The target is a membrane protein from Rhodospirillales, possibly just one domain of it.

Target sequence: MQWTWDDTKDRRNRAKHGLPLSMGEVGLNDPLAISVPDPHPDGDRWISICAVGGRTVVVVHTWPDDGDREEAVGRIISVRPATSHERKRYEDGG

Starting nanobody, numbered sequentially along the chain: QVQLQESGGGLVQAGGSLRLSCAASERNRNIILYGWFRQGPGKEREFAAAINVKTGNTYYADSVKGRFTISRDNDKNTVYLQMNSLKPDDTAVYYCAASEIFALRRERRQGLYKYWGQGTQVTVSS

Predicted starting complex, target first:
């Protein structure tokens, strides 16, 4: 699985949330991440609650079918700090 | 909606092997987790194995670890359970299940899984 993102969205995400989209790539490697589908007109959206360093973040991303293939490319859409409720969900295991 | 169909159950001698298949009726992009559960005579249904189909990571109950292997064929929408070194205690109805939610500490829990097959009987004789 390879992750990519739009440079304009990365700048917007840094301005809004103080976090780079590249942090989402690190977060999506968290084996304890909790992932759920996010309803969207385009159909391929996921929300993952992840740990990165000492913080919990929420990553919105795509996730292609067969995403473990070497050619698969997922897209990171946004990264933000988790709320206290979301952090508790992560710590409680989901 | 997705329908799951198990196959490959049967009678086998202790020490033998058996391979179960779980075919999904259609591709569902929101499914992230397939699991196998089993219910022995007079017992509660229990977790056996699971696979995250986005990452390829696998998870096993301690009672089957090292003997069972879960795998998938992405092109056929099919998940497999290879069962080796079978014991009489492995006798059960085996159910395939699928979930749209991945949470590592919950993948072993029946309540995480939205879709269920009808089950296939595995009988291990001495």
């Amino acid at each position: 699985m390879q992750w990519t993102w739009d440079d304009t969205k990365d700048r917007r995400n840094r301005a809004k949330h103080g976090l780079p989209l590249s942090m989402g790539e690190v977060g999506l490697n968290d084996p304890l991440a909790i992932s759920v589908p996010d309803p969207h007109p385009d159909g391929d959206r996921w929300i993952s609650i992840c740990a990165v360093g000492g913080r919990t973040v929420v990553v919105v991303h795509t996730w292609p079918d067969d995403g473990d293939r070497e050619e698969a490319v997922g897209r990171i859409i946004s990264v933000r700090p988790a709320t206290s409720h979301e952090r508790k969900r992560y710590e409680d295991g989901g | 909606q997705v329908q799951l169909q198990e196959s490959g159950g049967g009678l086998v001698q202790a020490g033998g092997s058996l391979r179960l298949s779980c075919a999904a009726s259609e591709r569902n992009r929101n499914i992230i987790l397939y699991g196998w559960f089993r219910q022995g005579p007079g017992k509660e249904r229990e977790f056996a194995a699971a696979i995250n189909v986005k990452t390829g990571n696998t998870y096993y109950a301690d009672s089957v670890k090292g003997r069972f292997t879960i795998s998938r064929d992405n092109d056929k929408n099919t998940v497999y359970l290879q069962m080796n070194s079978l014991k009489p205690d492995d006798t059960a109805v085996y159910y395939c299940a699928a979930s749209e939610i991945f949470a590592l500490r919950r993948e072993r829990r029946q309540g995480l899984y939205k879709y269920w097959g009808q089950g296939t009987q595995v009988t291990v004789s001495s």

Nothing here is measured in a lab: the structures and the effects on binding are all computed predictions.

The first variant is R105L, in the nanobody's CDR3, where the arginine rests against target G93. Would it be a gain or a loss for binding? A large predicted loss. The model cannot place this variant reliably, so its contacts are unknown. A long, positive side chain probably suits the target's acidic tail better than a shorter, nonpolar one. The starting design remains the current lead.

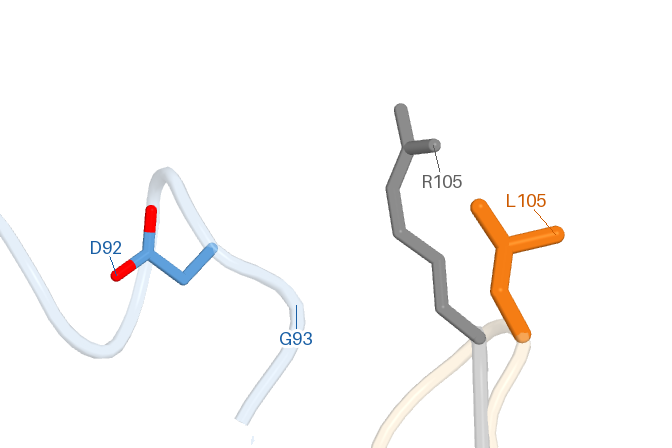
R105L laid onto the earlier pose near target D92 and G93, with the old side chain gray, the new one orange and target residues blue. The close-ups each come from a single predicted structure, whose polar contacts are dashed; some don't hold up in repeat predictions, and the text doesn't count them.

In CDR1, R27 forms a salt bridge with target D65 and N30 sits against target P37, while T55 in CDR2 grazes target W63 and D68. Is the nanobody a worse binder after R27Y+N30I+T55Y? Yes, it is predicted to bind far worse. No dependable pose emerges. Tyrosine cannot make the salt bridge, a plausible cost, though any of the three replacements could be responsible.

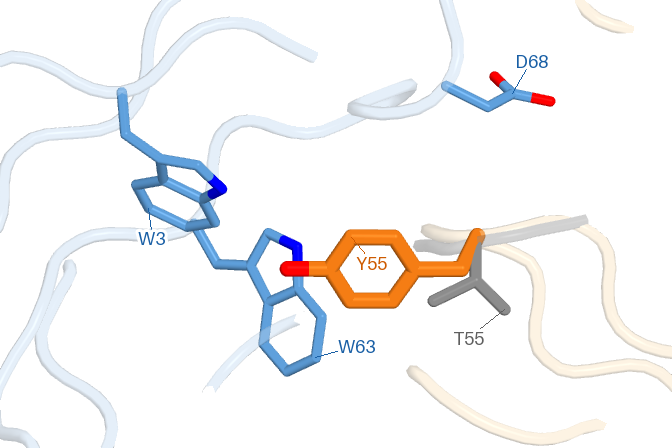
T55Y laid onto the earlier pose, with target W3, W63 and D68.

N30R+K54I+L104D changes N30 on target P37, L104 on target L32, and the well-connected K54 in CDR2. This lysine lies against target W46 and W63, hydrogen-bonds to the W63 backbone, pairs with D65 and makes a backbone hydrogen bond with D68. Would the variant compromise the nanobody's hold? Yes, severely, according to the prediction. Its placement is uncertain. Losing the lysine's charge and putting an aspartate against a leucine are both suspects.

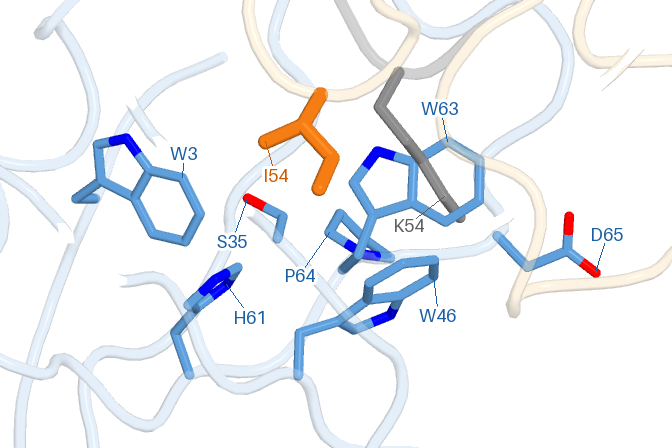
K54I with target W46, W63, D65 and their neighbors.

K54V+L104F+R106E alters the same lysine and leucine, plus R106, which touches target G94 and hydrogen-bonds to its backbone. Is it affinity-enhancing, affinity-reducing or affinity-neutral? Strongly affinity-reducing, in the model. Again the pose is unresolved. Valine lacks the lysine's reach and charge, and glutamate may be repelled by the acidic tail, but their effects cannot be separated.

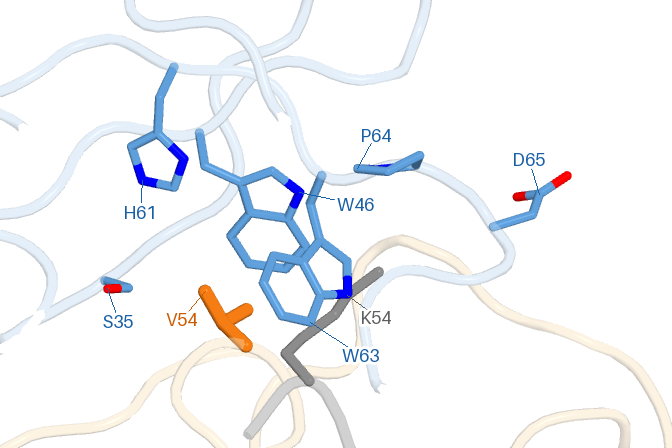
K54V with target W46, W63, D65 and nearby residues.

N30 and CDR3's E100 both lean on target P37, and T55 is at the fringe of target W63 and D68. Would N30R+T55K+E100L strengthen the grip? No, the computed grip weakens greatly. With no trustworthy pose, the cause stays open, though disturbing both partners of that proline may contribute.

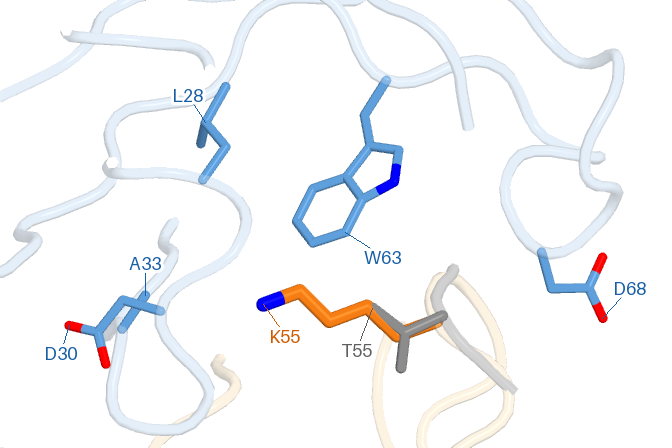
T55K with target W63, D68 and surrounding residues.

R106N alone replaces the arginine that contacts target G94. Is binding stronger or weaker? Neither; it is predicted to be about equal. The asparagine hydrogen-bonds to the backbone of target G93 instead. One backbone contact apparently substitutes for another, so this position seems not to need a positive charge. The replacement is not kept.

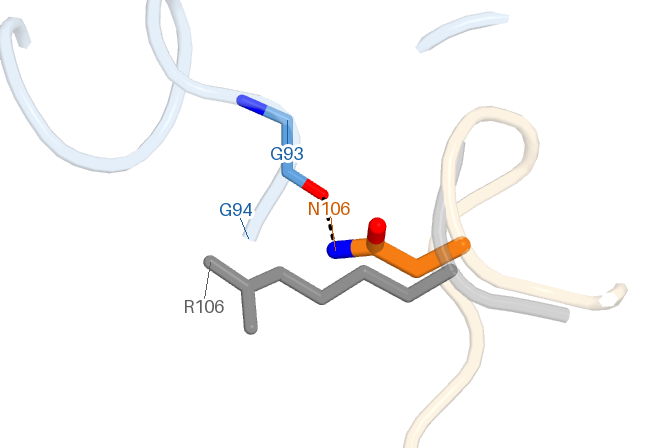
R106N beside target G93 and G94.

R29 in CDR1 forms salt bridges with target D44 and D65 and also rests on D65. Would changing it along with N30 on target P37 and the lightly engaged T55, as R29H+N30V+T55L, be a gain or a loss? A large computed loss. The model settles on no convincing arrangement. A mostly neutral histidine is a poor partner for aspartates, but the other replacements may matter as much.

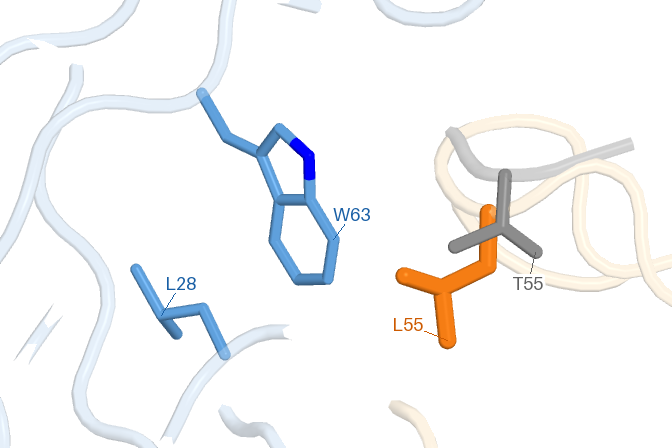
T55L laid onto the earlier pose, near target L28 and W63.

R106L+R108A+R109K replaces three CDR3 arginines: R106 touches target G94, and the other two have no lasting contact. Does it bind worse than the current lead? No, it is predicted to bind better, and it becomes the current lead. L106 still lies against G94 without the hydrogen bond, while A108 and K109 stay out of contact. Leucine may cover the glycine well, or fewer clustered charges may steady the loop; no single replacement can take the credit.

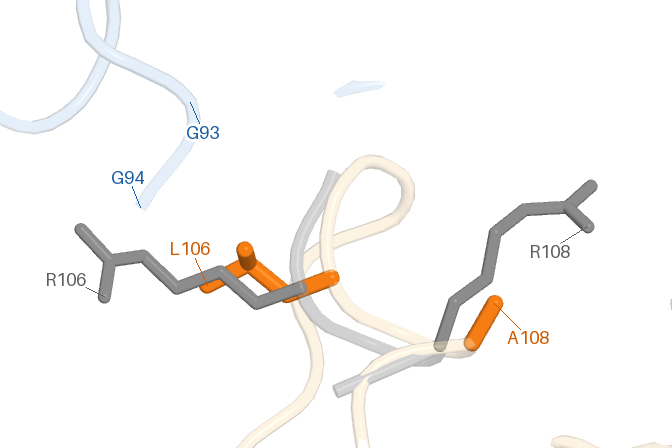
R106L and R108A, with target G93 and G94.

I32 in CDR1 nestles against target W46 and W63. Would I32V compromise the hold? Unlikely; the modelled hold tightens, and the replacement joins the current lead. Valine touches both tryptophans too, so the contacts do not explain the gain. With one less carbon, it may fit between them more comfortably.

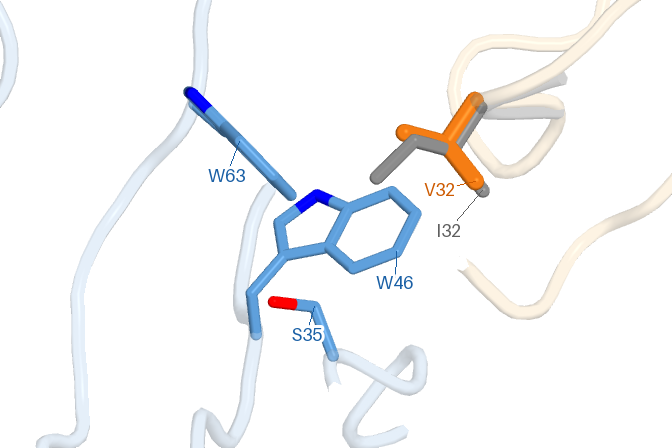
I32V with target S35, W46 and W63.

V32I+Y34R+E100L changes V32 on the two target tryptophans, E100 on target P37, and Y34, which has no regular contact. Is it affinity-enhancing, affinity-reducing or affinity-neutral? Sharply affinity-reducing, by prediction. I32 and L100 keep the same partners, R34 finds none, and framework R72 even gains a salt bridge with target D68. These contacts do not account for the drop. Undoing I32V probably costs something, and the other two replacements may disturb how the loops are supported.

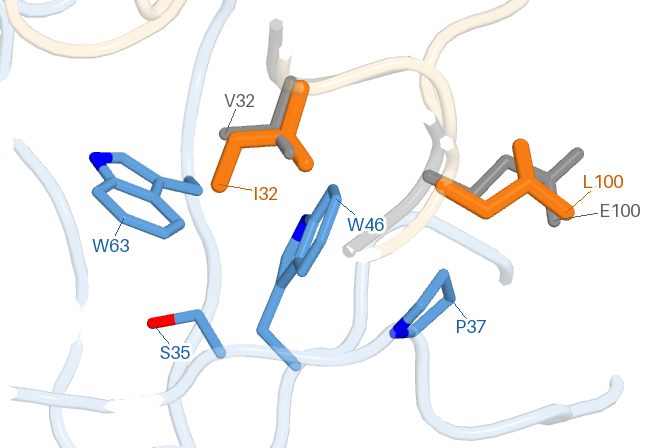
E100L and V32I with target S35, P37, W46 and W63.

I101 in CDR3 sits on V36, in a target strand. Would I101V strengthen the grip? No, predicted binding stays roughly where it was. Valine keeps that contact, while T55 settles against target W63 and R72 pairs with target D68, to no net benefit. Both side chains branch close to the backbone, which probably makes them interchangeable here. The current lead keeps I101.

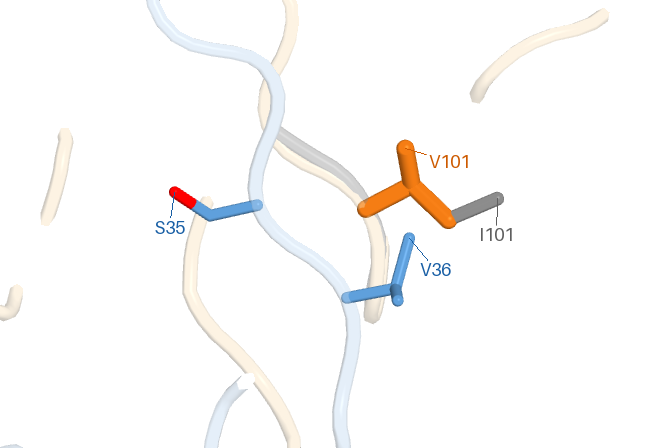
I101V beside target S35 and V36.

In the current lead, K54 lies against target W46 and W63, hydrogen-bonds to the W63 backbone and pairs with D65. Is binding stronger or weaker with K54R? Much weaker, as modelled. Arginine keeps the W63 contacts but loses both W46 and the salt bridge, and a new contact between L106 and target G93 does not compensate. Positive charge is apparently not enough: the broad, flat tip of arginine may not fit where the slender lysine does.

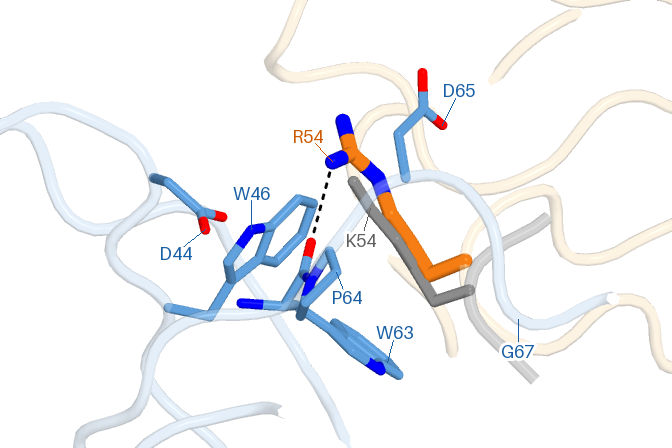
K54R with target D44, W46, W63, P64, D65 and G67.

In CDR2, N52 and T55 only brush target W63, and G56 makes no consistent contact. Would N52R+T55D+G56N be a gain or a loss? A heavy predicted loss. No reliable pose is found. Replacing a glycine and adding bulk could reshape the loop that presents K54, although this variant cannot establish that.

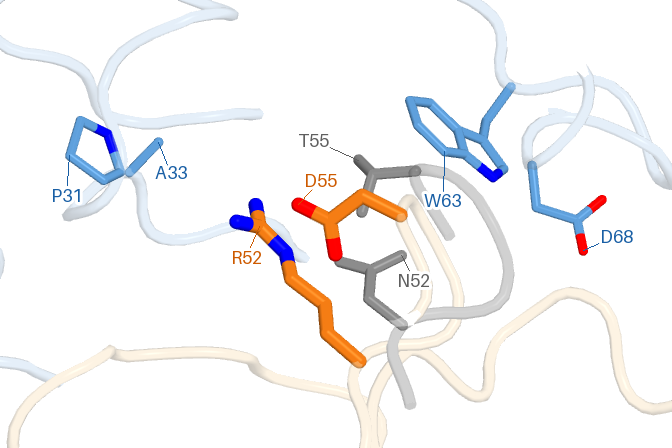
N52R and T55D with target P31, A33, W63 and D68.

I101L swaps the isoleucine on target V36 for its isomer. Is this a worse binder than the current lead? Yes, far worse in the prediction. The model can no longer position it with confidence. Since valine is tolerated, shape probably matters more than size: isoleucine and valine branch at the first side-chain carbon and favor an extended backbone, whereas leucine branches farther out.

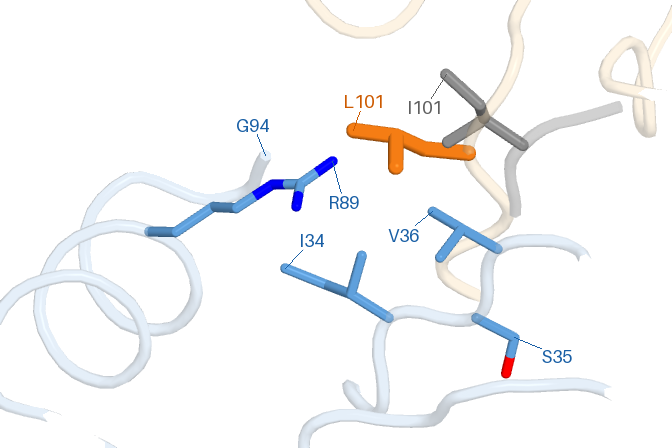
I101L with target I34, S35, V36, R89 and G94.

Three consecutive CDR3 residues follow the target strand: I101 touches V36, F102 makes a backbone hydrogen bond with S35, and A103 touches I34. Would I101F+F102Y+A103T compromise the hold? Yes, it is expected to loosen drastically. The pose is again uncertain. Phenylalanine, like leucine, lacks the early branch at 101, and all three side chains grow, perhaps crowding the paired backbones.

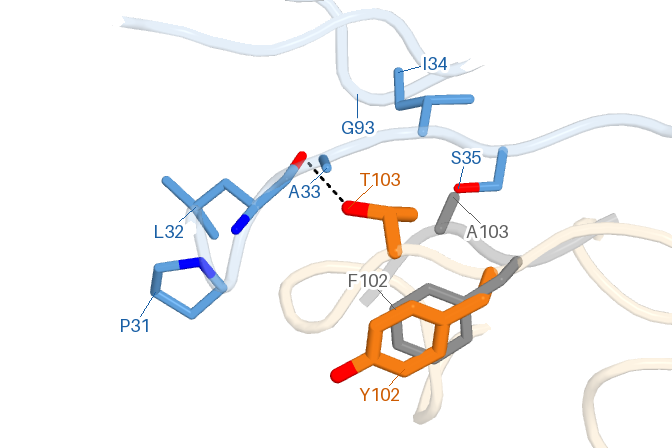
F102Y and A103T with target P31, L32, A33, I34, S35 and G93.

E107 in CDR3 has no persistent contact with the target. Is E107L affinity-enhancing, affinity-reducing or affinity-neutral? Strongly affinity-enhancing, in the model, and the variant becomes the current lead. L107 makes no steady contact either, but T55 now rests on target W63, L106 reaches target G93, and framework N74 hydrogen-bonds to the backbone of target D65. The benefit seems indirect, perhaps from a better-seated loop or from removing a negative charge from a loop that meets an acidic tail.

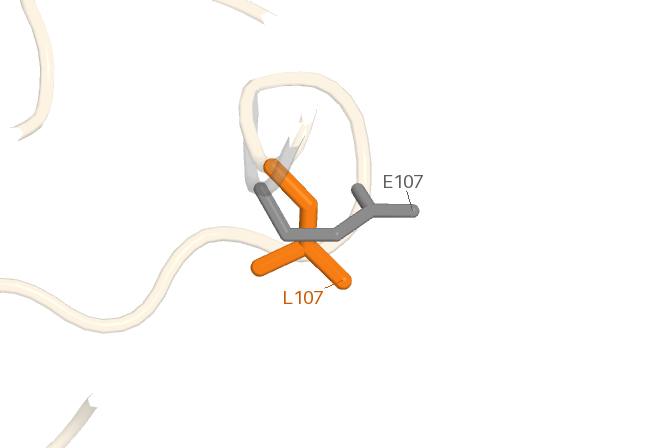
E107L, with no target residue close enough to be drawn.

R29 now only skims target W46 and D65, and A103 sits on target I34. K54 holds target W46, W63 and D65, with a backbone hydrogen bond to G67. Would R29F+K54H+A103N strengthen the grip? No, the predicted grip is far weaker. H54 merely touches W63, F29 grazes target D44 and W46, and N103 keeps I34 while adding a hydrogen bond to the target G93 backbone. Elsewhere, L104 leaves target L32, and N74 and R105 lose their hydrogen bonds to the backbones of target D65 and E91. Losing the lysine is a likely contributor, given K54R, though N103 may also shift CDR3.

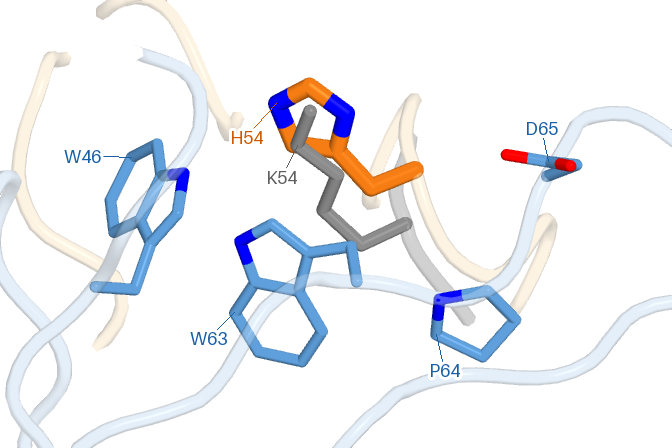
K54H with target W46, W63, P64 and D65.

The best design overall carries I32V+R106L+E107L+R108A+R109K. It is predicted to bind far better than the start, and its interface is modelled with confidence.

Final sequence: QVQLQESGGGLVQAGGSLRLSCAASERNRNIVLYGWFRQGPGKEREFAAAINVKTGNTYYADSVKGRFTISRDNDKNTVYLQMNSLKPDDTAVYYCAASEIFALRLLAKQGLYKYWGQGTQVTVSS

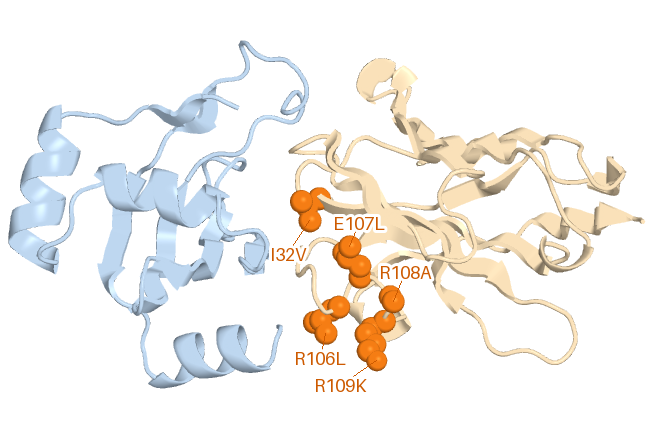
The whole final complex, with the target pale blue, the binder pale orange and the side chains that differ from the start as orange spheres.

The predictions favor a binder that covers three parts of this target. At target W46 and W63, they favor a small hydrophobic valine at nanobody position 32 and a lysine at 54 that also reaches target D65. The nanobody's R27, R72 and N74 add polar contacts to the loop bearing target D65 and D68.

Along the target stretch from L32 to P37, they favor isoleucine or valine at 101 and a backbone hydrogen bond from F102. N30, E100, A103 and L104 complete this surface, though none is tested alone. At the target's tail, they favor arginine at 105, which in the final design hydrogen-bonds to the backbones of target Y90 and E91. Position 106 accepts arginine, asparagine or leucine, and leucine is much preferred to glutamate at 107, despite making no steady contact.

The clearest things to avoid are arginine at 54 and leucine at 101 or 105, each a large predicted loss on its own. Every other variant that replaces K54, N30 or T55 also fares badly, though always with several replacements sharing the blame.